# An antibody Fv against an Oligoflexus response regulator

How does an antibody grip a surface that mixes acids, bases and exposed hydrocarbon? This site on a response regulator from Oligoflexus, possibly one domain of the full protein, presents all three. Charged groups need compensation for the water they lose on binding, while nonpolar groups need a close fit.

Target sequence: MAEPQRFAILIVDDEQDLCESLAYVLEDFGFETSTATTTAQAYHQIMNGRVDIVLSDVRMPGENGVEMIRRVRKQKPHEPVFILMTGFTDISEKDALAAGAEVMLRKPVKLEQLQVLLERIRKQLQEKAPA

Starting Fv: VH: EVKLHQSGAELVNPGASVKISCKAPGYTSTDYYLEWVKQRPGHGLEWIGEILTLNSDTNYNEKFKDKATFTADTSSNTAYMQLSSLTSDDSAVYYCAKPTLAYWGQGTTVTVSS VL: DIELTQSPSSMYASLGERVTITCKASQDIKGAVNWFQQKPGKSPKTLIYHNDKLDDGVPSRFSGSGSGQDYSLIISSLEFEDMGIYYCLQHHQLPFTFGGGTKLELK

Co-folded model of the target and the binder:
């Protein structure tokens, strides 16, 4: 039961049905959700709305998730928190962390482990936010 | 230069257990999988498994699933590997590493006396 | 499990020589290869990550290349400090596996 505004997660994946399924699960975890099926849509929402956390697949048509992070970090060096979901061959972890990703998860992502991760991030964001 | 620091060498009896620690220095703004690697003289390098310390997500090489157990203490940024039921085949240097980030521990030598 | 076969298992080379070490995978690993150097009594050191990316502080005489199942580490002009054992690693799928190593010695 949160009277303060819930933290907002943007889900980025080119599969619309996956975005909708994750949004349902993440709302049950206590987050406000939004979705984007392209990095252009995601970038627009990050720049023009409140997004605390981005949960993004790396592999997408055109611009990949790491390239999107680099663009965002030019304007917003410290927010949002980027969590990347990656296959073992999609990118190097070193390059993603250098671009500004905070966490990388290996696919397939286990929902229990995602919940534990997001709860820790929620607490970190609460500690940094003025009351 | 970021380096992983491992606990010291162990001389142990057969059948015993040992717990090796691996600590990153105070730089912890990001989280990544920590790899455990075994090296025996003449046998090259073997991947034991990995742990993501933030949420304790673990993946084990099937060969080592009954030998090694990974844990982590996120408050101290320290990962642990426990090796159980030690035999002479477990005598080796054990590394913690992040190969894609080019960070390797200094190694922990485990010697199982016969 | 993906098997990596390194060739040669050992070799002698002269200073200034071009050295090529190969790593052949049992299946397509799509460039998910790292290369390491290990000197006696030391931890491995990353040279190349993700097929062809040079790690920070590694001399430019080192390079990596390859695709599919066939990968190479190249030293364009051998230096004395390049002696040691070289390993490849695949990170395409679990379990991660290493090549058997290549020992490089001065002729």
């Amino acid at each position: 039961m949160a009277e303060p505004q819930r933290f907002a997660i943007l889900i980025v994946d080119d599969e619309q049905d996956l975005c909708e399924s994750l949004a349902y699960v993440l709302e049950d975890f206590g987050f406000e959700t939004s979705t984007a099926t392209t990095t252009a849509q995601a970038y627009h929402q990050i720049m023009n709305g409140r997004v605390d956390i981005v949960l993004s697949d790396v592999r997408m048509p055109g611009e990949n998730g790491v390239e999107m992070i680099r663009r965002v970090r030019k304007q917003k060096p410290h927010e949002p928190v980027f969590i990347l979901m990656t296959g073992f061959t999609d990118i190097s972890e070193k390059d993603a962390l250098a671009a500004g990703a905070e966490v990388m998860l290996r696919k397939p992502v286990k929902l229990e482990q995602l919940q534990v991760l997001l709860e820790r991030i929620r607490k970190q964001l609460q500690e940094k936010a003025p009351a | 230069e970021v380096k992983l620091h491992q606990s010291g060498a162990e001389l142990v009896n057969p059948g015993a257990s040992v717990k090796i620690s691996c600590k990153a220095p105070g730089y912890t703004s990001t989280d990544y999988y920590l790899e455990w690697v075994k090296q025996r003289p003449g046998h090259g390098l073997e991947w034991i498994g990995e742990i993501l310390t933030l949420n304790s997500d673990t993946n084990y090489n099937e060969k080592f699933k009954d030998k090694a157990t990974f844990t982590a203490d996120t408050s101290s940024n320290t990962a642990y590997m426990q090796l159980s039921s030690l035999t002479s085949d477990d005598s080796a240097v054990y590394y913690c590493a992040k190969p894609t980030l080019a960070y390797w521990g200094q190694g922990t030598t485990v010697t199982v006396s016969s | 499990d993906i098997e990596l076969t390194q060739s040669p298992s050992s070799m002698y080379a002269s200073l200034g020589e071009r050295v090529t070490i190969t790593c052949k995978a049992s299946q397509d690993i799509k460039g998910a290869v790292n290369w390491f150097q290990q000197k006696p009594g030391k931890s491995p050191k990353t040279l190349i990550y993700h097929n062809d990316k040079l790690d920070d502080g590694v001399p430019s005489r080192f390079s990596g290349s390859g695709s599919g199942q066939d990968y190479s580490l190249i030293i364009s002009s051998l230096e004395f400090e390049d002696m040691g054992i070289y390993y490849c690693l695949q990170h395409h799928q679990l379990p991660f596996t290493f090549g058997g190593g290549t020992k490089l010695e001065l002729k």

Every structure and outcome here is computed, not measured, with each effect judged by how a structure prediction model scores the interface. Binder residues carry HC (heavy chain) or LC (light chain), and residues without a prefix are the target's. Numbering runs sequentially along each chain. Each trial is built on and compared with the template, the best design so far.

## Trial 1: HC D31->W, HC L54->M, HC N55->R, LC F96->L

HC D31 grazes E102, V103 and M104, and HC L54 rests on L117 and R120. HC N55 touches V116 and hydrogen-bonds to the Q113 backbone, while LC F96 lies against F88. What do these four swaps do?

The variant ranks worse. The model cannot place it reliably, so no single swap can be blamed.

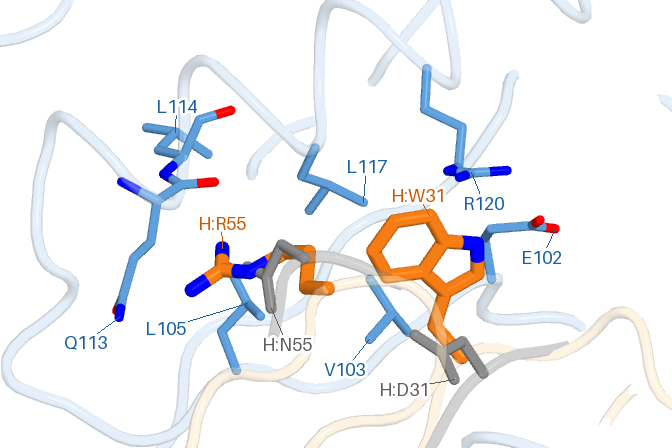
HC D31->W and HC N55->R near E102, V103, Q113 and R120, with old side chains gray, new ones orange and target residues blue. Only one of the repeated predictions is pictured each time, with dashes for its possible hydrogen bonds; some don't hold up in repeat predictions, and the text doesn't count them.

## Trial 2: LC D55->K

LC D55, in CDR-L2, forms a salt bridge with K94. What follows from reversing its charge?

This swap is expected to reduce affinity. No dependable pose emerges, but repulsion between the two lysines is a plausible cause.

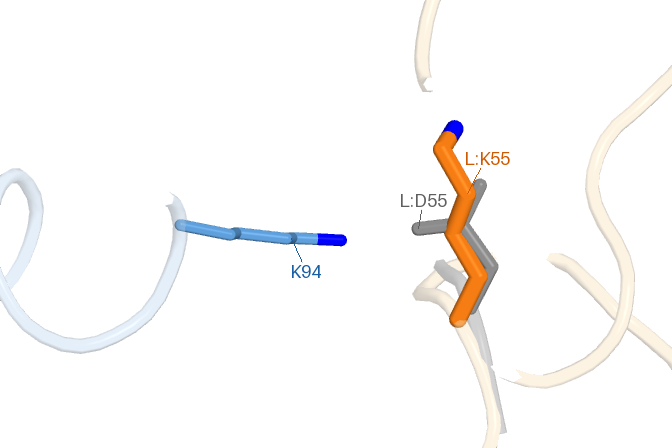
LC D55->K beside K94, with the variant laid onto the earlier design's pose.

## Trial 3: HC D57->N

HC D57, in CDR-H2, pairs with K110 and leans on Q113. How does an amide of similar size compare?

It is inferior by the score, and its binding geometry is uncertain. Since asparagine keeps the shape but drops the charge, the K110 salt bridge probably matters.

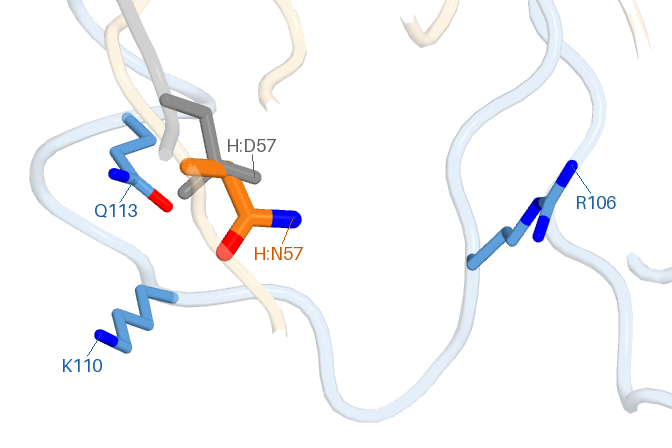
HC D57->N with R106, K110 and Q113.

## Trial 4: LC H92->F

LC H92, in CDR-L3, sits against T89. What changes with a nonpolar ring?

The design ranks better and becomes the template. LC F92 still meets T89, and may be cheaper to bury than histidine. Farther away, HC Y32 gains contacts with A96 and the A101 backbone, so the benefit need not be local.

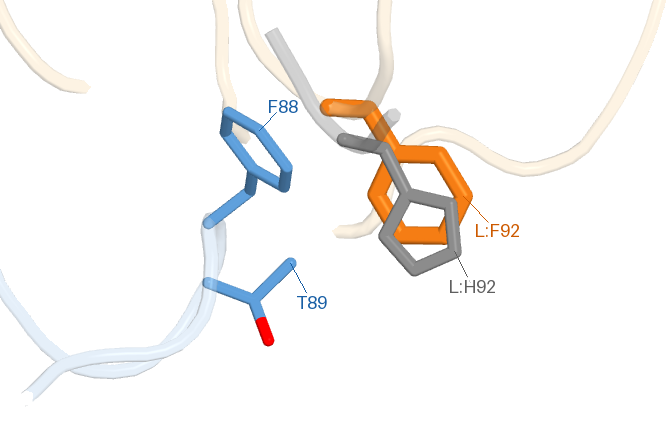
LC H92->F beside F88 and T89.

## Trial 5: LC F96->M

LC F96, also in CDR-L3, touches the ring of F88. How does a flexible side chain fare there?

It ranks far worse. LC M96 loses F88 and only brushes R106, while HC Y32 leaves A96. A rigid ring probably supports this part of the interface in a way methionine cannot.

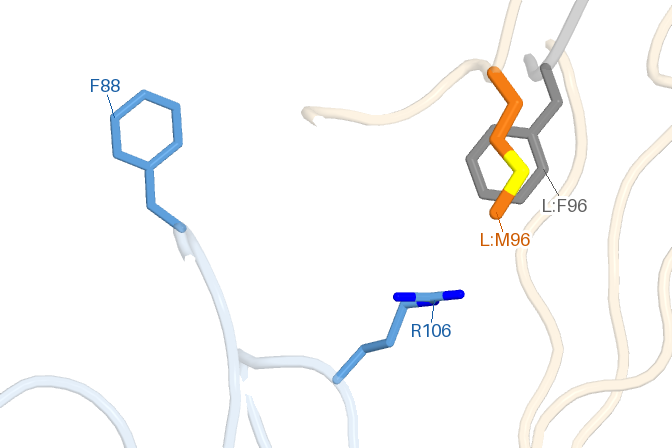
LC F96->M with F88 and R106.

## Trial 6: HC Y32->R, HC L54->F, LC F92->E, LC L94->S

HC Y32 touches E93, A96, L97 and M104, and HC L54 meets L117 and the R120 side of the site. LC F92 contacts T89, and LC L94 contacts F88. What is the combined effect?

The result is far inferior by the score, with no trustworthy pose. Three swaps trade aromatic or aliphatic surface for polar groups, a possible cost, though none is isolated.

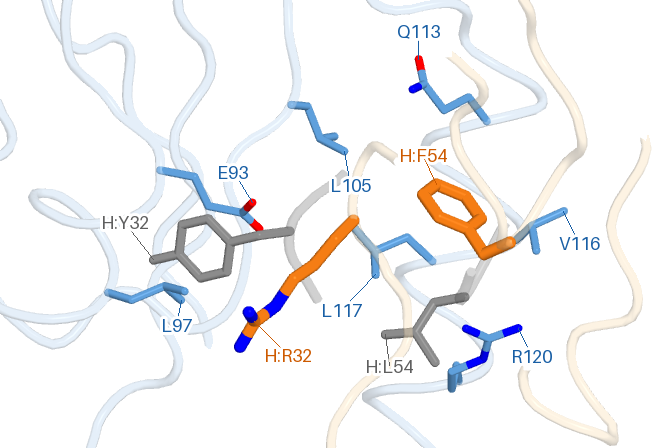
HC Y32->R and HC L54->F near E93, L97, L117 and R120.

## Trial 7: HC D31->Y, HC N55->D, HC P99->L, LC K30->L

HC D31 makes a backbone-to-backbone hydrogen bond with E102. HC N55 contacts Q113, V116 and L117, while HC P99 and LC K30 have no stable partners. Where does this set rank?

It ranks better, and all four swaps enter the template. HC Y31 spreads across E102, V103, L117 and R120, and HC L99 reaches E93. HC D55 keeps only glancing contacts, and LC L30 has no steady ones. HC Y33 gains hydrogen bonds to E93 and R106, while HC Y32 loses several contacts. Added packing may explain the gain, but the credit belongs to the group.

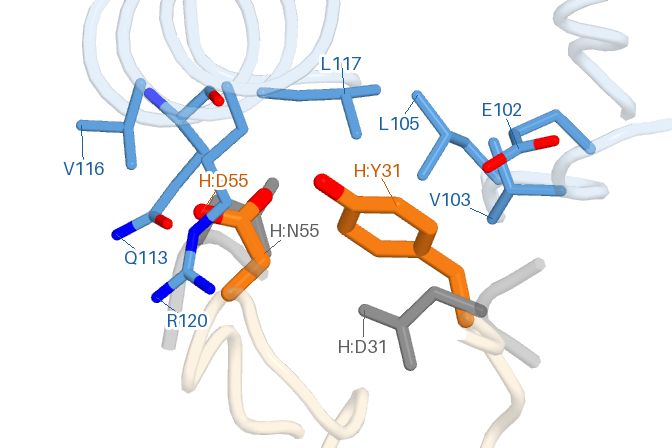
HC D31->Y and HC N55->D near E102, V103, Q113, L117 and R120.

## Trial 8: HC T100->D

HC T100, in CDR-H3, hydrogen-bonds to E93 through both backbone and side chain. What does a negative charge do here?

The model expects it to reduce affinity. HC D100 gains a salt bridge with R106 and bonds to the E93 backbone, but also lies near the E93 carboxylate. That repulsion may outweigh the new pairing.

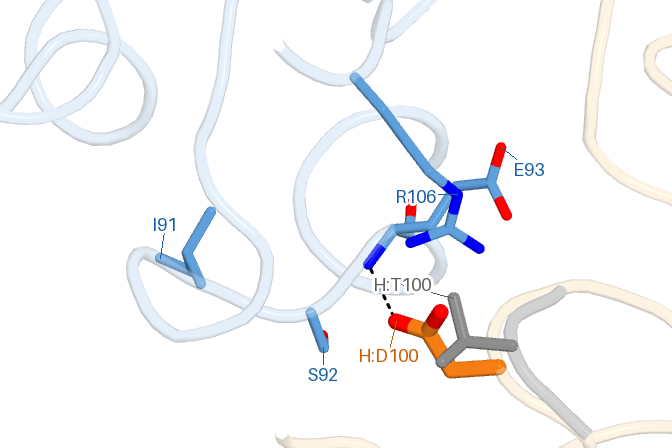
HC T100->D with I91, S92, E93 and R106.

## Trial 9: HC E50->D, HC T100->Y, LC F92->M, LC F96->E

HC E50 forms a salt bridge with R106, and HC T100 bonds to E93. In this template LC F92 lies on F88, while LC F96 only skims R106. How do the replacements compare?

Together they rank worse. HC D50 keeps its bridge, LC M92 meets T89, and LC E96 still only skims R106. However, HC Y100 makes neither E93 hydrogen bond, and HC E35 loses its bridge to R106. Either loss could contribute.

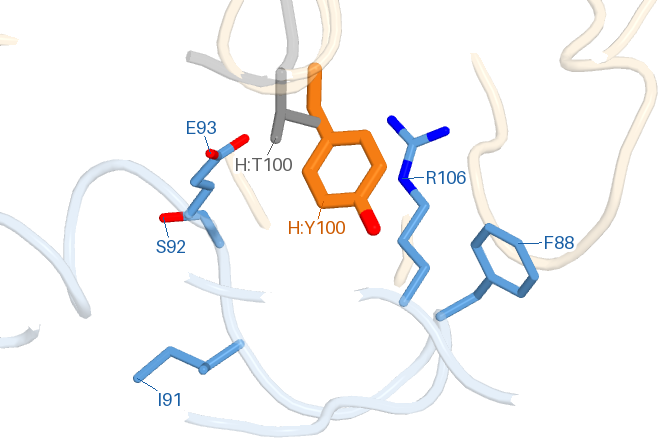
HC T100->Y with F88, I91, E93 and R106.

## Trial 10: HC A102->G

HC A102, in CDR-H3, makes faint contact with K94. What happens without its methyl group?

The variant is inferior by the score. HC G102 has no lasting contact, and HC Y33 loses its hydrogen bonds to E93 and R106. Glycine may loosen the loop and disturb its neighbours.

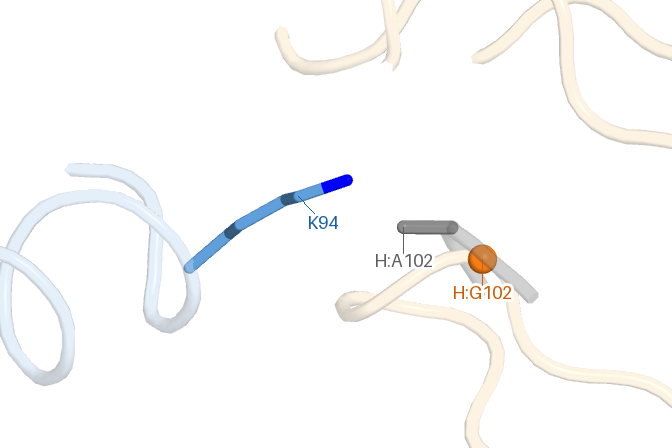
HC A102->G beside K94.

## Trial 11: HC Y33->E, HC E35->Y, HC D57->Y, LC H50->W

HC Y33 bonds to E93 and R106. HC E35 pairs with R106 but sits near the like-charged E93. HC D57 pairs with K110, and LC H50 rests on I91 and S92. How does this rearrangement of acids and rings fare?

It ranks far worse, and the model finds no convincing placement. Removing two salt-bridging acids is a likely cost, though the four effects cannot be separated.

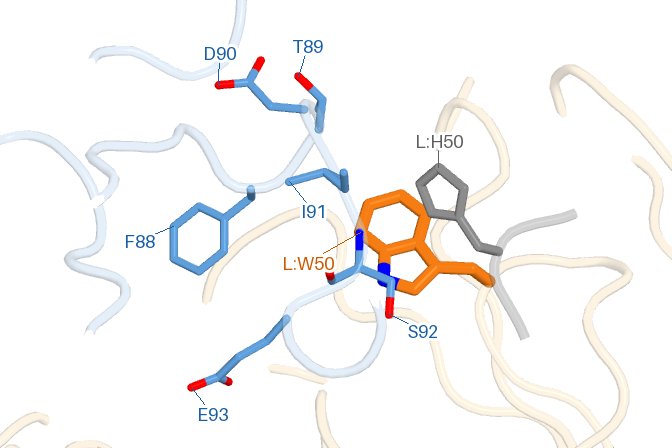
LC H50->W alongside target residues F88 to E93.

## Trial 12: LC D55->N

LC D55 still holds its salt bridge with K94. What does neutralizing it do?

The swap is expected to enhance affinity and joins the template. LC N55 hydrogen-bonds to K94, neighbouring LC D56 takes up the salt bridge, and HC Y103 settles against the lysine. One acid may be enough here, with an amide easier to bury than a second acid and free of the repulsion a lysine would bring.

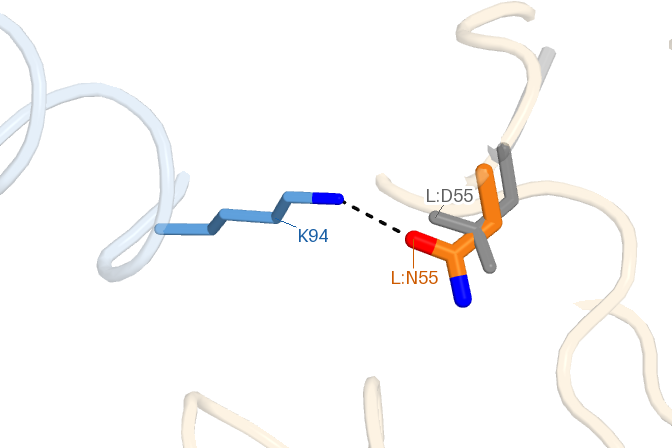
LC D55->N beside K94.

## Trial 13: HC T100->K

HC T100 retains both hydrogen bonds to E93. How does a positive charge fare beside that acid?

It ranks far worse. The pose shifts, HC K100 only grazes F88, E93, K94 and R106, and HC Y33 loses its hydrogen bonds. With an acid and two bases nearby, this spot seems to suit a small neutral side chain over either charge.

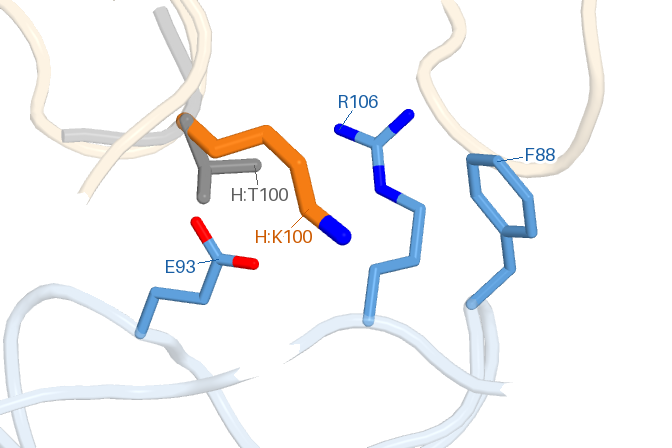
HC T100->K with F88, E93 and R106.

## Trial 14: LC F92->Y

LC F92 lies against F88. What does an added hydroxyl change?

The two designs rank about equally, and the template keeps phenylalanine. LC Y92 touches F88 and T89 only lightly, so the hydroxyl appears tolerated but finds no useful partner.

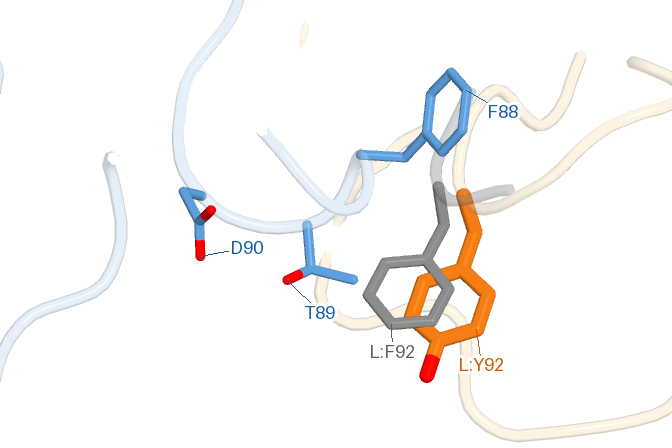
LC F92->Y with F88, T89 and D90.

## Trial 15: HC Y31->F, LC N55->D, LC H91->R, LC F96->M

HC Y31 covers E102, V103 and L117 and hydrogen-bonds to R120. LC N55 bonds to K94, the LC H91 backbone bonds to T89, and LC F96 brushes R106. What do these four swaps yield?

The design is far inferior by the score. HC F31 loses R120, LC D55 restores its salt bridge, LC R91 bonds to the F88 backbone, and LC M96 has no stable contact. Trials 5 and 12 already disfavor LC M96 and LC D55, so the lost hydroxyl cannot be singled out.

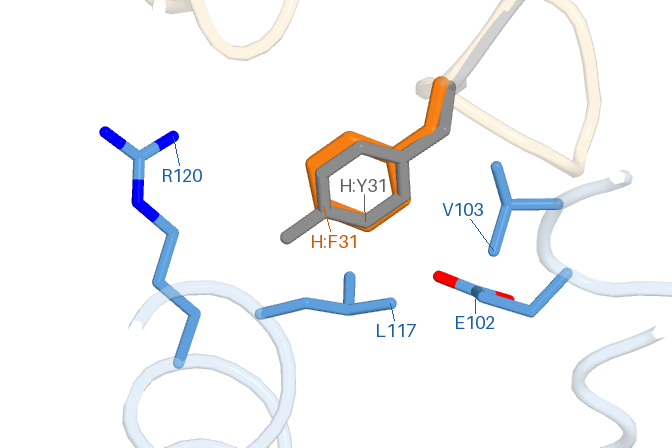
HC Y31->F with E102, V103, L117 and R120.

## Trial 16: HC Y33->L

HC Y33, in CDR-H1, lies along R106 and hydrogen-bonds to that residue's backbone, while its own backbone bonds to E93. How does leucine compare?

It is expected to reduce affinity greatly. HC L33 keeps the E93 bond and still touches R106, but loses the bond to the R106 backbone. HC Y31 also loses packing against R120. Tyrosine's hydroxyl and flat ring probably help position the loop.

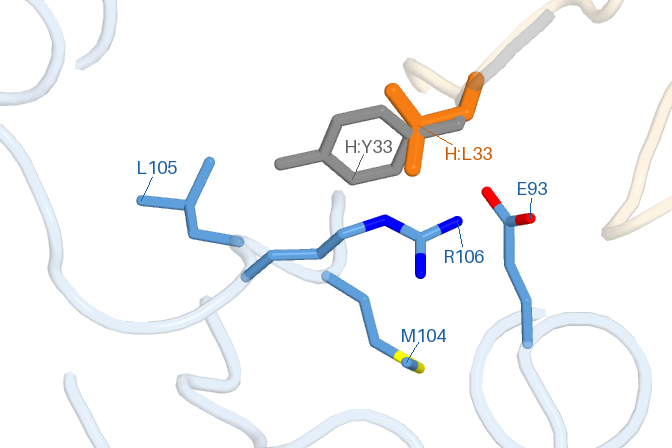
HC Y33->L with E93, M104, L105 and R106.

## What this target wants

The best design comes from trial 12 and carries HC D31->Y, HC N55->D, HC P99->L, LC K30->L, LC D55->N and LC H92->F. It ranks far better than the start, and its interface is predicted with confidence.

Final Fv: VH: EVKLHQSGAELVNPGASVKISCKAPGYTSTYYYLEWVKQRPGHGLEWIGEILTLDSDTNYNEKFKDKATFTADTSSNTAYMQLSSLTSDDSAVYYCAKLTLAYWGQGTTVTVSS VL: DIELTQSPSSMYASLGERVTITCKASQDILGAVNWFQQKPGKSPKTLIYHNDKLNDGVPSRFSGSGSGQDYSLIISSLEFEDMGIYYCLQHFQLPFTFGGGTKLELK

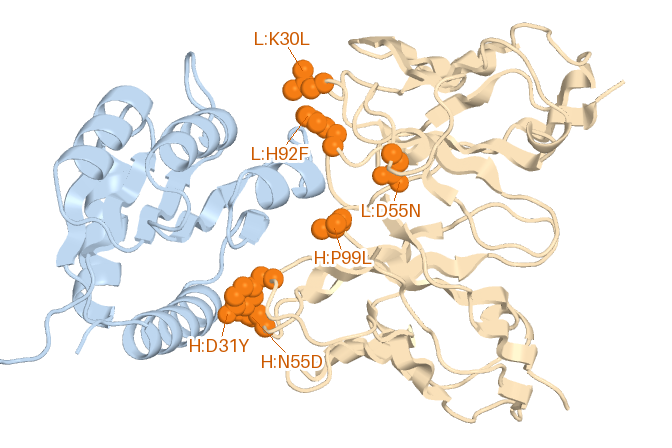
The whole final complex, with the target pale blue, the binder pale orange and side chains that differ from the start as orange spheres.

The predictions favor tyrosine at HC 33 against R106, which also pairs with the acids HC E35 and HC E50. They favor an acid at HC 57 for K110, small neutral HC T100 for E93, and an amide at LC 55 beside LC D56 for K94. Phenylalanine or tyrosine suits LC 92 near F88, and phenylalanine is preferred to methionine at LC 96. HC Y31 covers the patch around V103, L117 and R120, although its benefit is never isolated.

The predictions argue against either charge at HC 100, lysine at LC 55, leucine at HC 33 and glycine at HC 102. An extra salt bridge is no guarantee of a gain on this surface, where each charge must also suit its other neighbours.